Mutating a nanobody against a Flavobacteriales DUF1573 protein

The target is a DUF1573 domain-containing protein from Flavobacteriales.

Target sequence, possibly a single domain: MKTLKISIFAAALGLMSFATLPTHNDPIVKTKTASAVAWKSETIEIGNIPQGTPKSVDFEFKNTGKTDVIITNVKASCGCTATDYTKTPIKPGQSGKVTATYNAANKGAFTKTVTVTTNAEETPKTLTIKGTVI

Starting nanobody, numbered sequentially along the chain: QVQLQESGGGVVGPGGSLRLACAFSGRTDGIKFSAWFRQTPGEERDFVAAINWKDGSASYGDFVEGRFTITRDNAKNTVNLQMNFLKPEDTADYYCAALDRIYTSSEYDYWGQGTQVTVSS

Co-folded model of the target and the binder:
Amino acid sequence: MKTLKISIFAAALGLMSFATLPTHNDPIVKTKTASAVAWKSETIEIGNIPQGTPKSVDFEFKNTGKTDVIITNVKASCGCTATDYTKTPIKPGQSGKVTATYNAANKGAFTKTVTVTTNAEETPKTLTIKGTVI
Amino acid sequence: QVQLQESGGGVVGPGGSLRLACAFSGRTDGIKFSAWFRQTPGEERDFVAAINWKDGSASYGDFVEGRFTITRDNAKNTVNLQMNFLKPEDTADYYCAALDRIYTSSEYDYWGQGTQVTVSS
């Protein structure tokens, strides 16, 4: 009990405590805030590729924040896509990279995604590769 | 360095079965995909099958039509291709290949020397 002792007056008040109290923590940040992770592109079109020829693409971002960014998870939408990524912390002003490698096993148009989790974004980022296997 | 050696090729009648094996030696901890290709003289190489080393998921070329199965045996360090219901059109040299995570190329990094499959009536 904090200081409610001082507030023997609390009686009244469901105020209880005001003191009591959690207040309103800061205004929840209710205005948009620029993300510390600035992706160069979130969708890459790789055009026509021959069947069975793997194709790698790089998704790059810049750390525009004041603290290190860490990539904590990267997951592809299917086993047809392998992933790799910057394992070390990305310092302010530096760039990080996620690489997606599509195996191009099936002919036709494709759209595949890679989901990236960092310590700097509340929601995972979805990156997209598109193209046509011929 | 990774070395790949195929085995299991041979001669079989139409409708028959063969099991190819690709033995891996050396350092394999960077491999992302391994695959089988086939080639007949004078033609371009055809994609047969691939397997993702992370989750074991497989992909097949359209001509396979459910007849082949690619698997990985971690204990034996092999990637196998079970081929069923073989047709004369399946006659080819079969090659295994692997893609290393260190190389971000648009081609497979390592290739075996091939094993011949002949389907004759």

All structures and outcomes are computed rather than measured, with each effect judged by comparing predicted interfaces.

The first mutant has lysine in place of Ser57, in the nanobody's CDR2, and is predicted to be deleterious. The serine rests against target Gly79, whereas the mutant cannot be placed reliably on the target. A long, charged side chain may fit poorly so close to the loop backbone. The starting nanobody remains the working design.

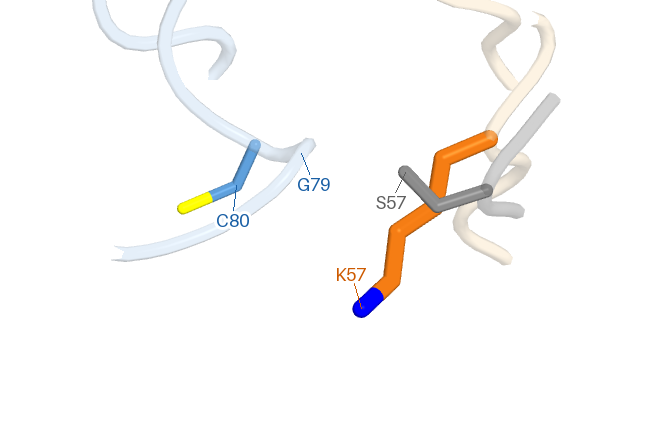
Lysine (orange) in place of Ser57 (gray), with target Gly79 and Cys80 in blue. Dashes in these pictures mark polar contacts in a single prediction; the text counts only contacts that most of the models share.

Next come glycine in place of Phe33 in CDR1 and asparagine in place of Tyr108 in CDR3. The modelled interaction gets weaker. Phe33 had covered target Cys80, Thr81, Ala82 and Asn103, while Tyr108 lay against target Pro54. Without these rings no dependable pose emerges, plausibly because packing surface is lost, and both mutations are dropped.

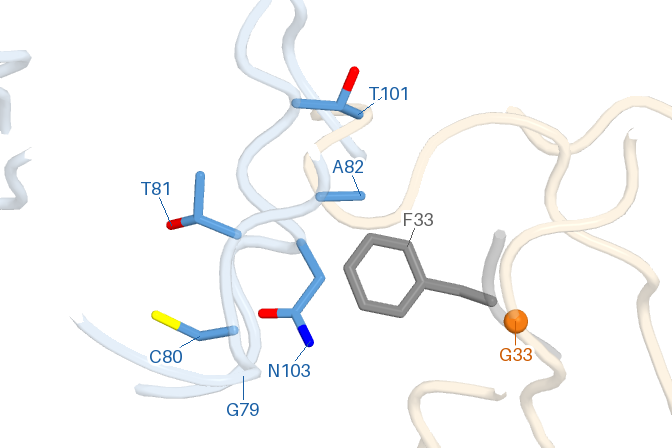
Glycine in place of Phe33, overlaid on the earlier pose near target Cys80, Thr81, Ala82 and Asn103.

With isoleucine in place of Lys32 in CDR1, the nanobody is far more likely to bind, by the model. Lysine touched target Ala82, and isoleucine reaches target Thr101 as well. A branched hydrocarbon probably suits these small, uncharged strand residues better than a flexible cation does. Elsewhere, Phe33 gains contact with target Thr101, Ser59 hydrogen-bonds to target Asn103, and Arg101 forms a salt bridge with target Asp84. This mutant becomes the working design.

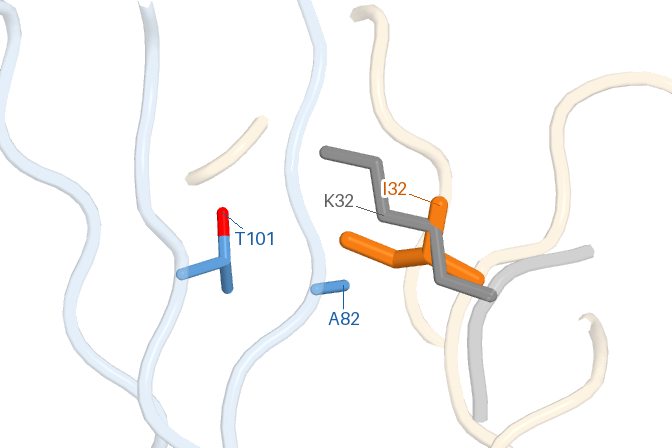
Isoleucine in place of Lys32, with target Ala82 and Thr101.

Lysine in place of Tyr108 is predicted to be strongly deleterious. The tyrosine lay against target Pro54, and the mutant has no trustworthy pose. Aromatic faces often stack well on proline, which lysine probably cannot imitate. Tyr108 stays.

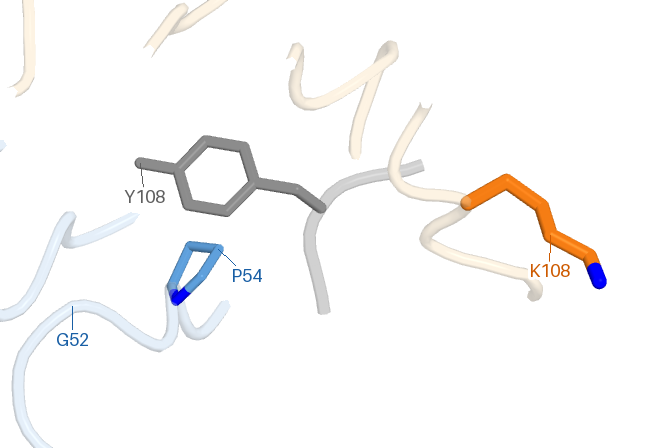
Lysine in place of Tyr108, overlaid on the earlier pose near target Gly52 and Pro54.

Phenylalanine in place of both Leu99 and Tyr108, in CDR3, makes the modelled interaction much weaker. Both original residues press on target Pro54, and the mutant's placement is uncertain. A ring at 99 may crowd the site, or the tyrosine hydroxyl may matter; the pair cannot separate these explanations. Neither mutation is kept.

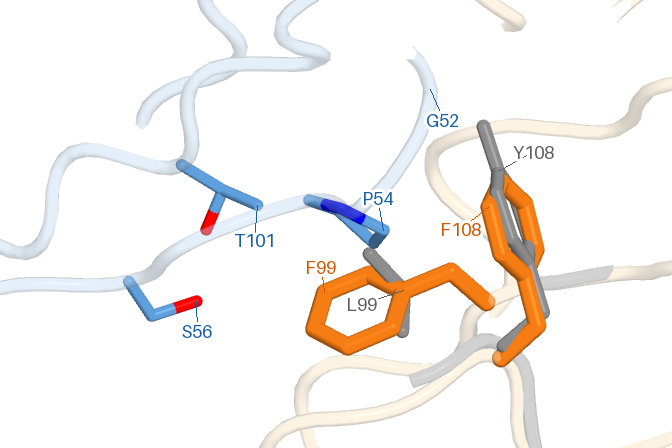
Phenylalanine in place of Leu99 and Tyr108, overlaid on the earlier pose near target Gly52, Pro54 and Ser56.

Another CDR3 mutant carries arginine in place of Leu99 and serine in place of Arg101. By the model it is much less likely to bind, and it is set aside. No reliable pose is found. It puts a charge where leucine met target Pro54 and removes the partner of target Asp84, and either could be costly.

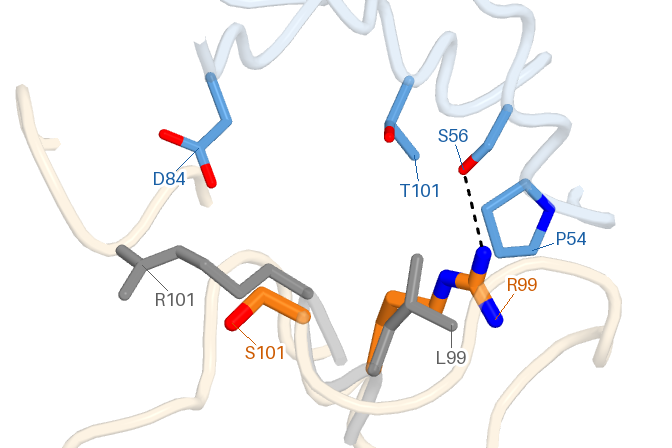
Arginine in place of Leu99 and serine in place of Arg101, with target Pro54 and Asp84.

Serine in place of Ile102 and arginine in place of Ser105, also in CDR3, are together predicted to be beneficial. Position 102 has no lasting target contact before or after. Ser105 only grazed target Pro54, whereas Arg105 lies against target Ser56, shares a backbone hydrogen bond with it, and forms a salt bridge with target Asp58. These contacts are a tempting explanation, but either mutation could be responsible. Both enter the working design.

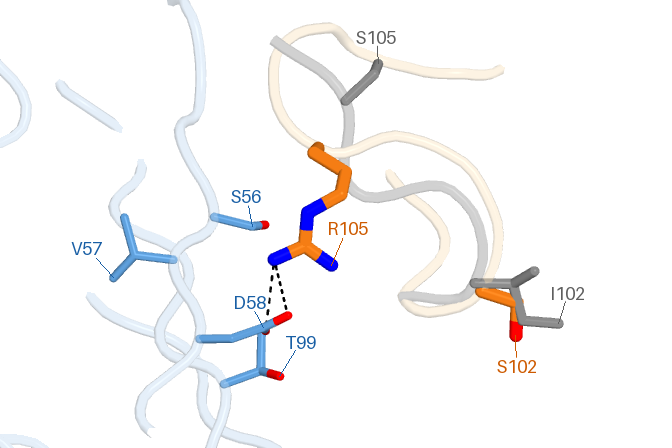
Arginine in place of Ser105 and serine in place of Ile102, with target Ser56 and Asp58.

With asparagine in place of Phe33 and alanine in place of Arg101, the modelled interaction gets far weaker. The mutant gives up both the ring spanning the target patch around Ala82 and the salt bridge to target Asp84. Either loss could explain why it finds no convincing pose, and it is discarded.

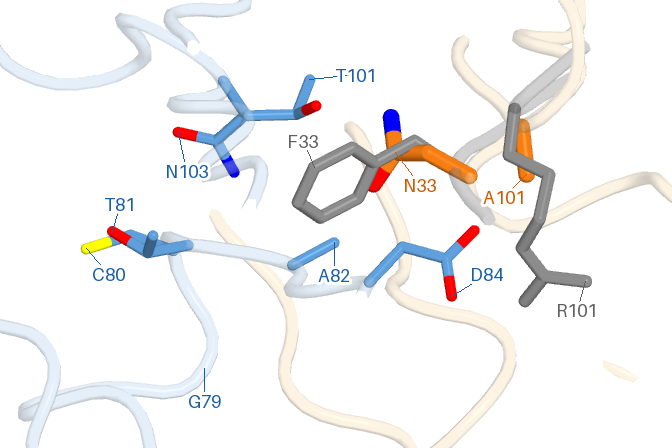
Asparagine in place of Phe33 and alanine in place of Arg101, overlaid on the earlier pose near target Ala82, Asp84 and Asn103.

Serine in place of Asp29 and alanine in place of Ser34, both in CDR1, make the nanobody more likely to bind, by the model. Neither position holds a steady contact with the target in either form, and Arg105 loses its backbone hydrogen bond to target Ser56. The contacts do not explain this gain. Both mutations are carried forward.

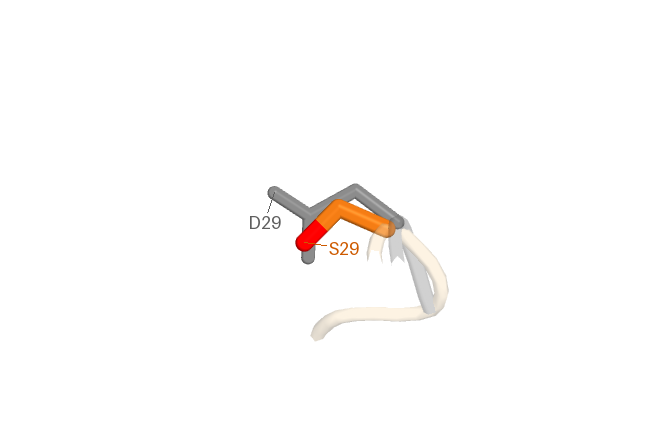
Serine in place of Asp29, with no target residue near enough to draw.

The next mutant has valine in place of Ile32 and, in CDR2, glycine in place of Ser59. It is predicted to be deleterious. The shorter valine keeps target Ala82 but misses Thr101. Glycine loses the hydrogen bond to target Asn103 and only brushes target Ala105 and Asn106, while framework Phe37 leaves target Gly52. New contacts, Asn52 against target Gly79 and a salt bridge from Asp62 to target Lys107, apparently fail to compensate. The working design is unchanged.

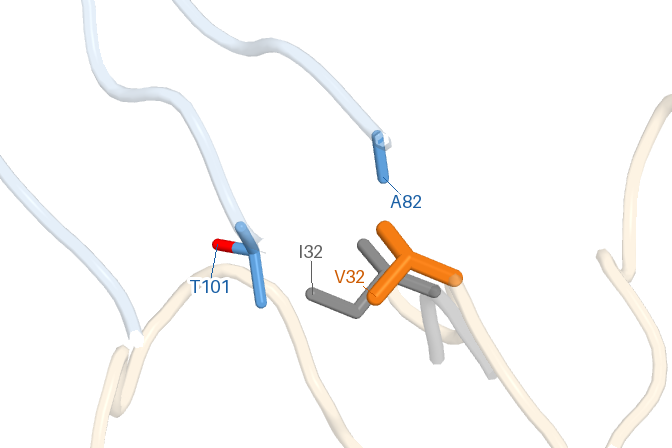
Valine in place of Ile32, with target Ala82 and Thr101.

Arginine in place of Asn52 comes with proline in place of Ala58, both in CDR2, and the modelled interaction gets stronger. Asparagine hydrogen-bonded to the backbone of target Gly79. Arginine instead bonds to the backbone of target Cys78 and Thr81 and lies along Gly79 and Ala82; its reach and hydrogen-bond donors probably suit this stretch. Position 58 makes no steady target contact either way, though proline might stiffen the loop. In the framework, the Tyr60 backbone gains a hydrogen bond to target Asn106, and Asp62 gains bonds to target Gln51 and Asn106. Both mutations join the working design.

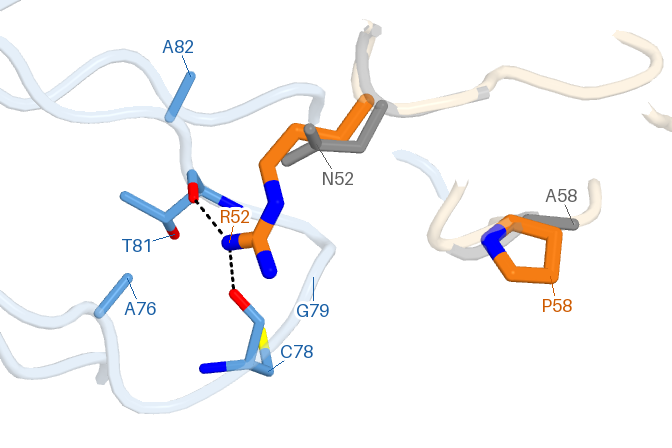
Arginine in place of Asn52 and proline in place of Ala58, with target Cys78, Gly79, Thr81 and Ala82.

Histidine in place of Arg52, together with serine in place of Tyr108, is predicted to be highly deleterious. The mutant cannot be positioned with confidence. Histidine may be too short to span target Cys78 and Thr81, and serine offers no ring to target Pro54. Neither is adopted.

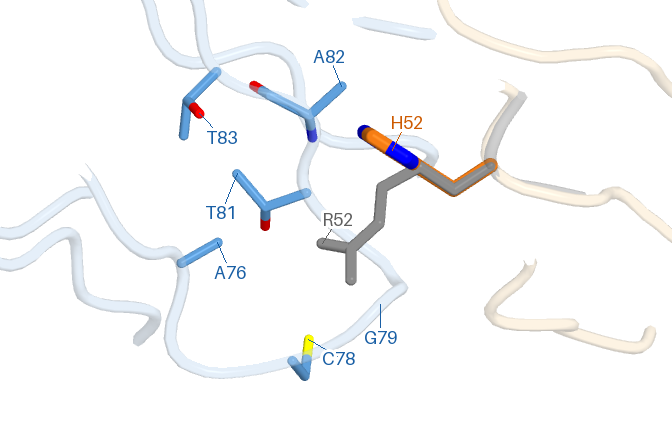
Histidine in place of Arg52, overlaid on the earlier pose near target Cys78, Gly79, Thr81 and Ala82.

A mutant with asparagine in place of Ser59 and serine in place of Arg105 is much less likely to bind, by the model. Position 59 trades its hydrogen bond to target Asn103 for contact with target Cys80. Position 105 lets go of target Ser56 and Asp58 and merely skims Pro54. Ser57 also leaves target Gly79, and Asp62 loses its bonds to target Gln51 and the Lys107 backbone, suggesting a disturbance around CDR2. The pair is dropped.

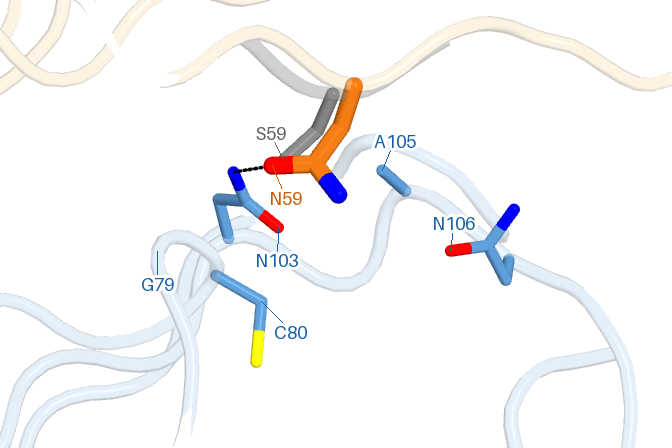
Asparagine in place of Ser59, with target Cys80 and Asn103.

Glutamine in place of Phe33, with valine in place of Ser106 in CDR3, leaves the modelled interaction far weaker. No dependable pose results. Ser106 hardly touched target Thr53 and Pro54, so losing the broad packing of Phe33 is the likelier cause, although valine could contribute. The working design stands.

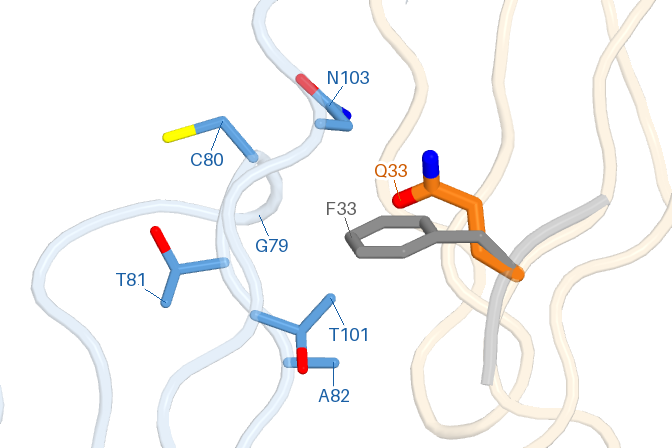
Glutamine in place of Phe33, overlaid on the earlier pose near target Cys80, Ala82, Thr101 and Asn103.

Valine in place of Ala50 in CDR2 and glycine in place of Ser106 are jointly predicted to be neutral. Valine settles against target Asn103, which alanine scarcely reached, and position 106 remains at the fringe of target Thr53 and Pro54. The hydrogen bonds from Tyr60 to target Asn106, and from Asp62 to target Gln51 and Asn106, disappear. Gains and losses may cancel, or all may be minor. Neither mutation is retained.

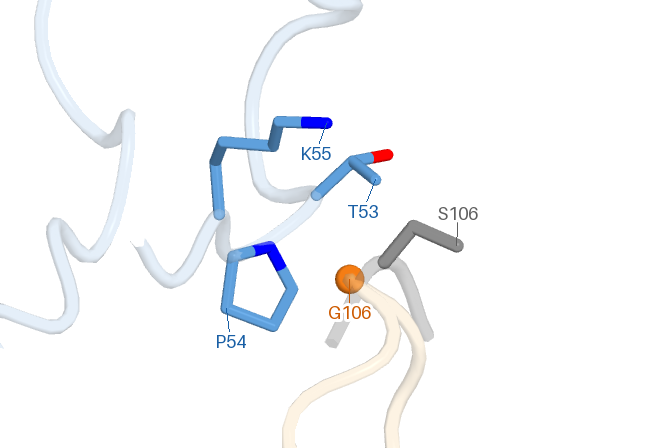
Glycine in place of Ser106, with target Thr53, Pro54 and Lys55.

Serine in place of Arg105, now alone, leaves the modelled interaction about the same. The contacts with target Ser56 and the salt bridge to target Asp58 give way to a glancing touch on Pro54. Arginine also sat near target Lys97, so repulsion may have offset its attraction. This points to Asn59, alone or in combination, as the problem when the two were paired, and cautions against crediting Arg105 for the gain it shared with Ser102. The working design keeps arginine.

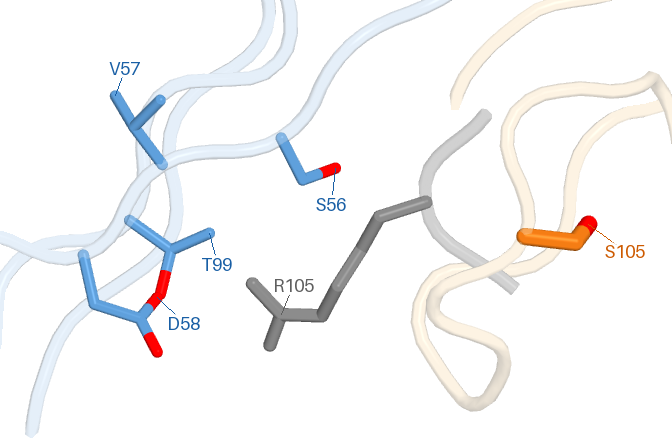
Serine in place of Arg105, with target Ser56, Val57 and Asp58.

Alanine in place of Arg52 is predicted to be strongly deleterious. It barely reaches target Gly79, loses Ala82, and has no side-chain donors for the backbone of target Cys78 and Thr81. The same Tyr60 and Asp62 bonds vanish as in the neutral mutant containing Val50, so the arginine's own contacts are probably the larger loss. Arg52 stays.

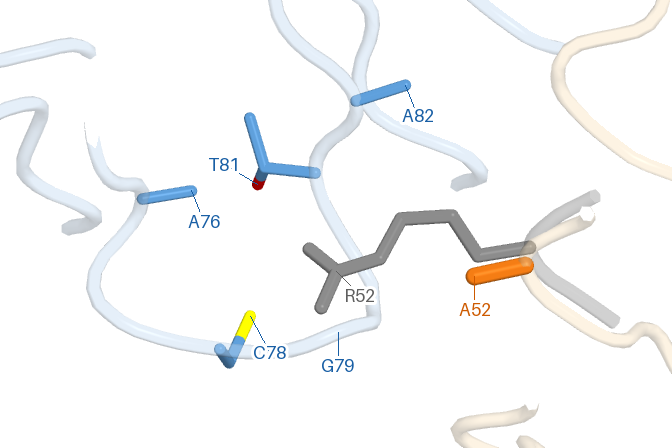
Alanine in place of Arg52, with target Cys78, Gly79, Thr81 and Ala82.

With leucine in place of Phe33 and isoleucine in place of Glu107 in CDR3, the nanobody is far less likely to bind, by the model. Leucine retains target Asn103 but loses Cys80, Thr81, Ala82 and Thr101, while position 107 only grazes target Pro54 either way. Hydrophobicity alone seems insufficient at 33, though removing the glutamate may also matter. The mutant is discarded.

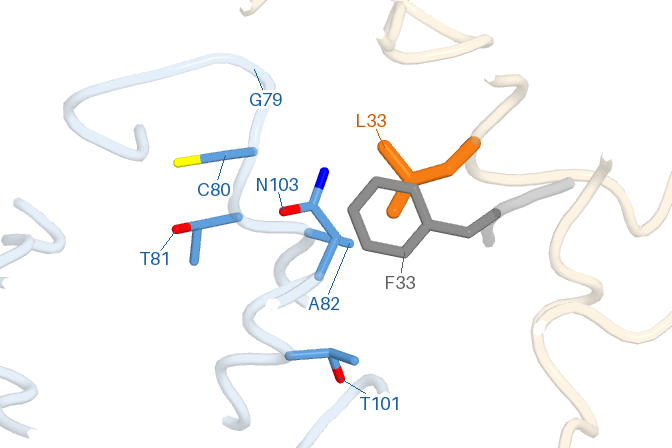
Leucine in place of Phe33, with target Cys80, Thr81, Ala82, Thr101 and Asn103.

The best design overall is the working design carrying Ser29, Ile32, Ala34, Arg52, Pro58, Ser102 and Arg105. Its interface is predicted with confidence, and by the model it is far more likely to bind than the starting nanobody.

Final sequence: QVQLQESGGGVVGPGGSLRLACAFSGRTSGIIFAAWFRQTPGEERDFVAAIRWKDGSPSYGDFVEGRFTITRDNAKNTVNLQMNFLKPEDTADYYCAALDRSYTRSEYDYWGQGTQVTVSS

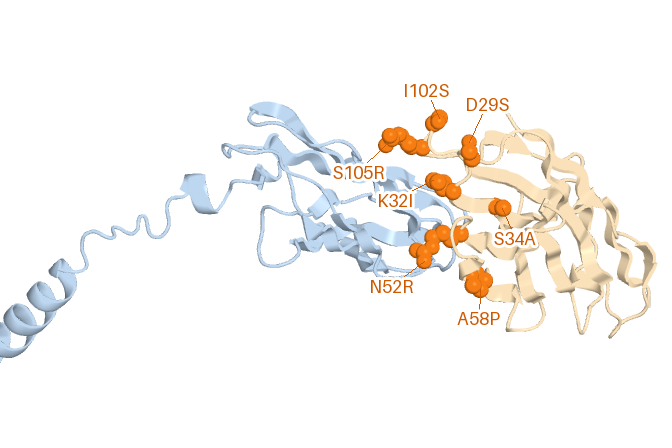
The whole final complex, with the target pale blue, the nanobody pale orange and the side chains that differ from the start as orange spheres.

The predictions favor a binder that covers the target patch around Ala82 and Thr101 with isoleucine at 32 and a broad aromatic ring at 33, although Phe33 was only changed alongside other residues. They favor a long hydrogen-bond donor, arginine, at 52 for the backbone of target Cys78 and Thr81, and small serines at 57 and 59 for target Gly79 and Asn103. Target Pro54 appears best served by Leu99 and Tyr108, and target Asp84 by Arg101, with the evidence for 99 and 101 coming from paired mutations. Framework Phe37 and Phe47 add packing around target Gly52 but were never varied.

The predictions argue against lysine at 32, 57 or 108, against shortening Arg52, and against giving up the ring at 33. Position 105 is more forgiving, since its salt bridge can be removed with little predicted effect.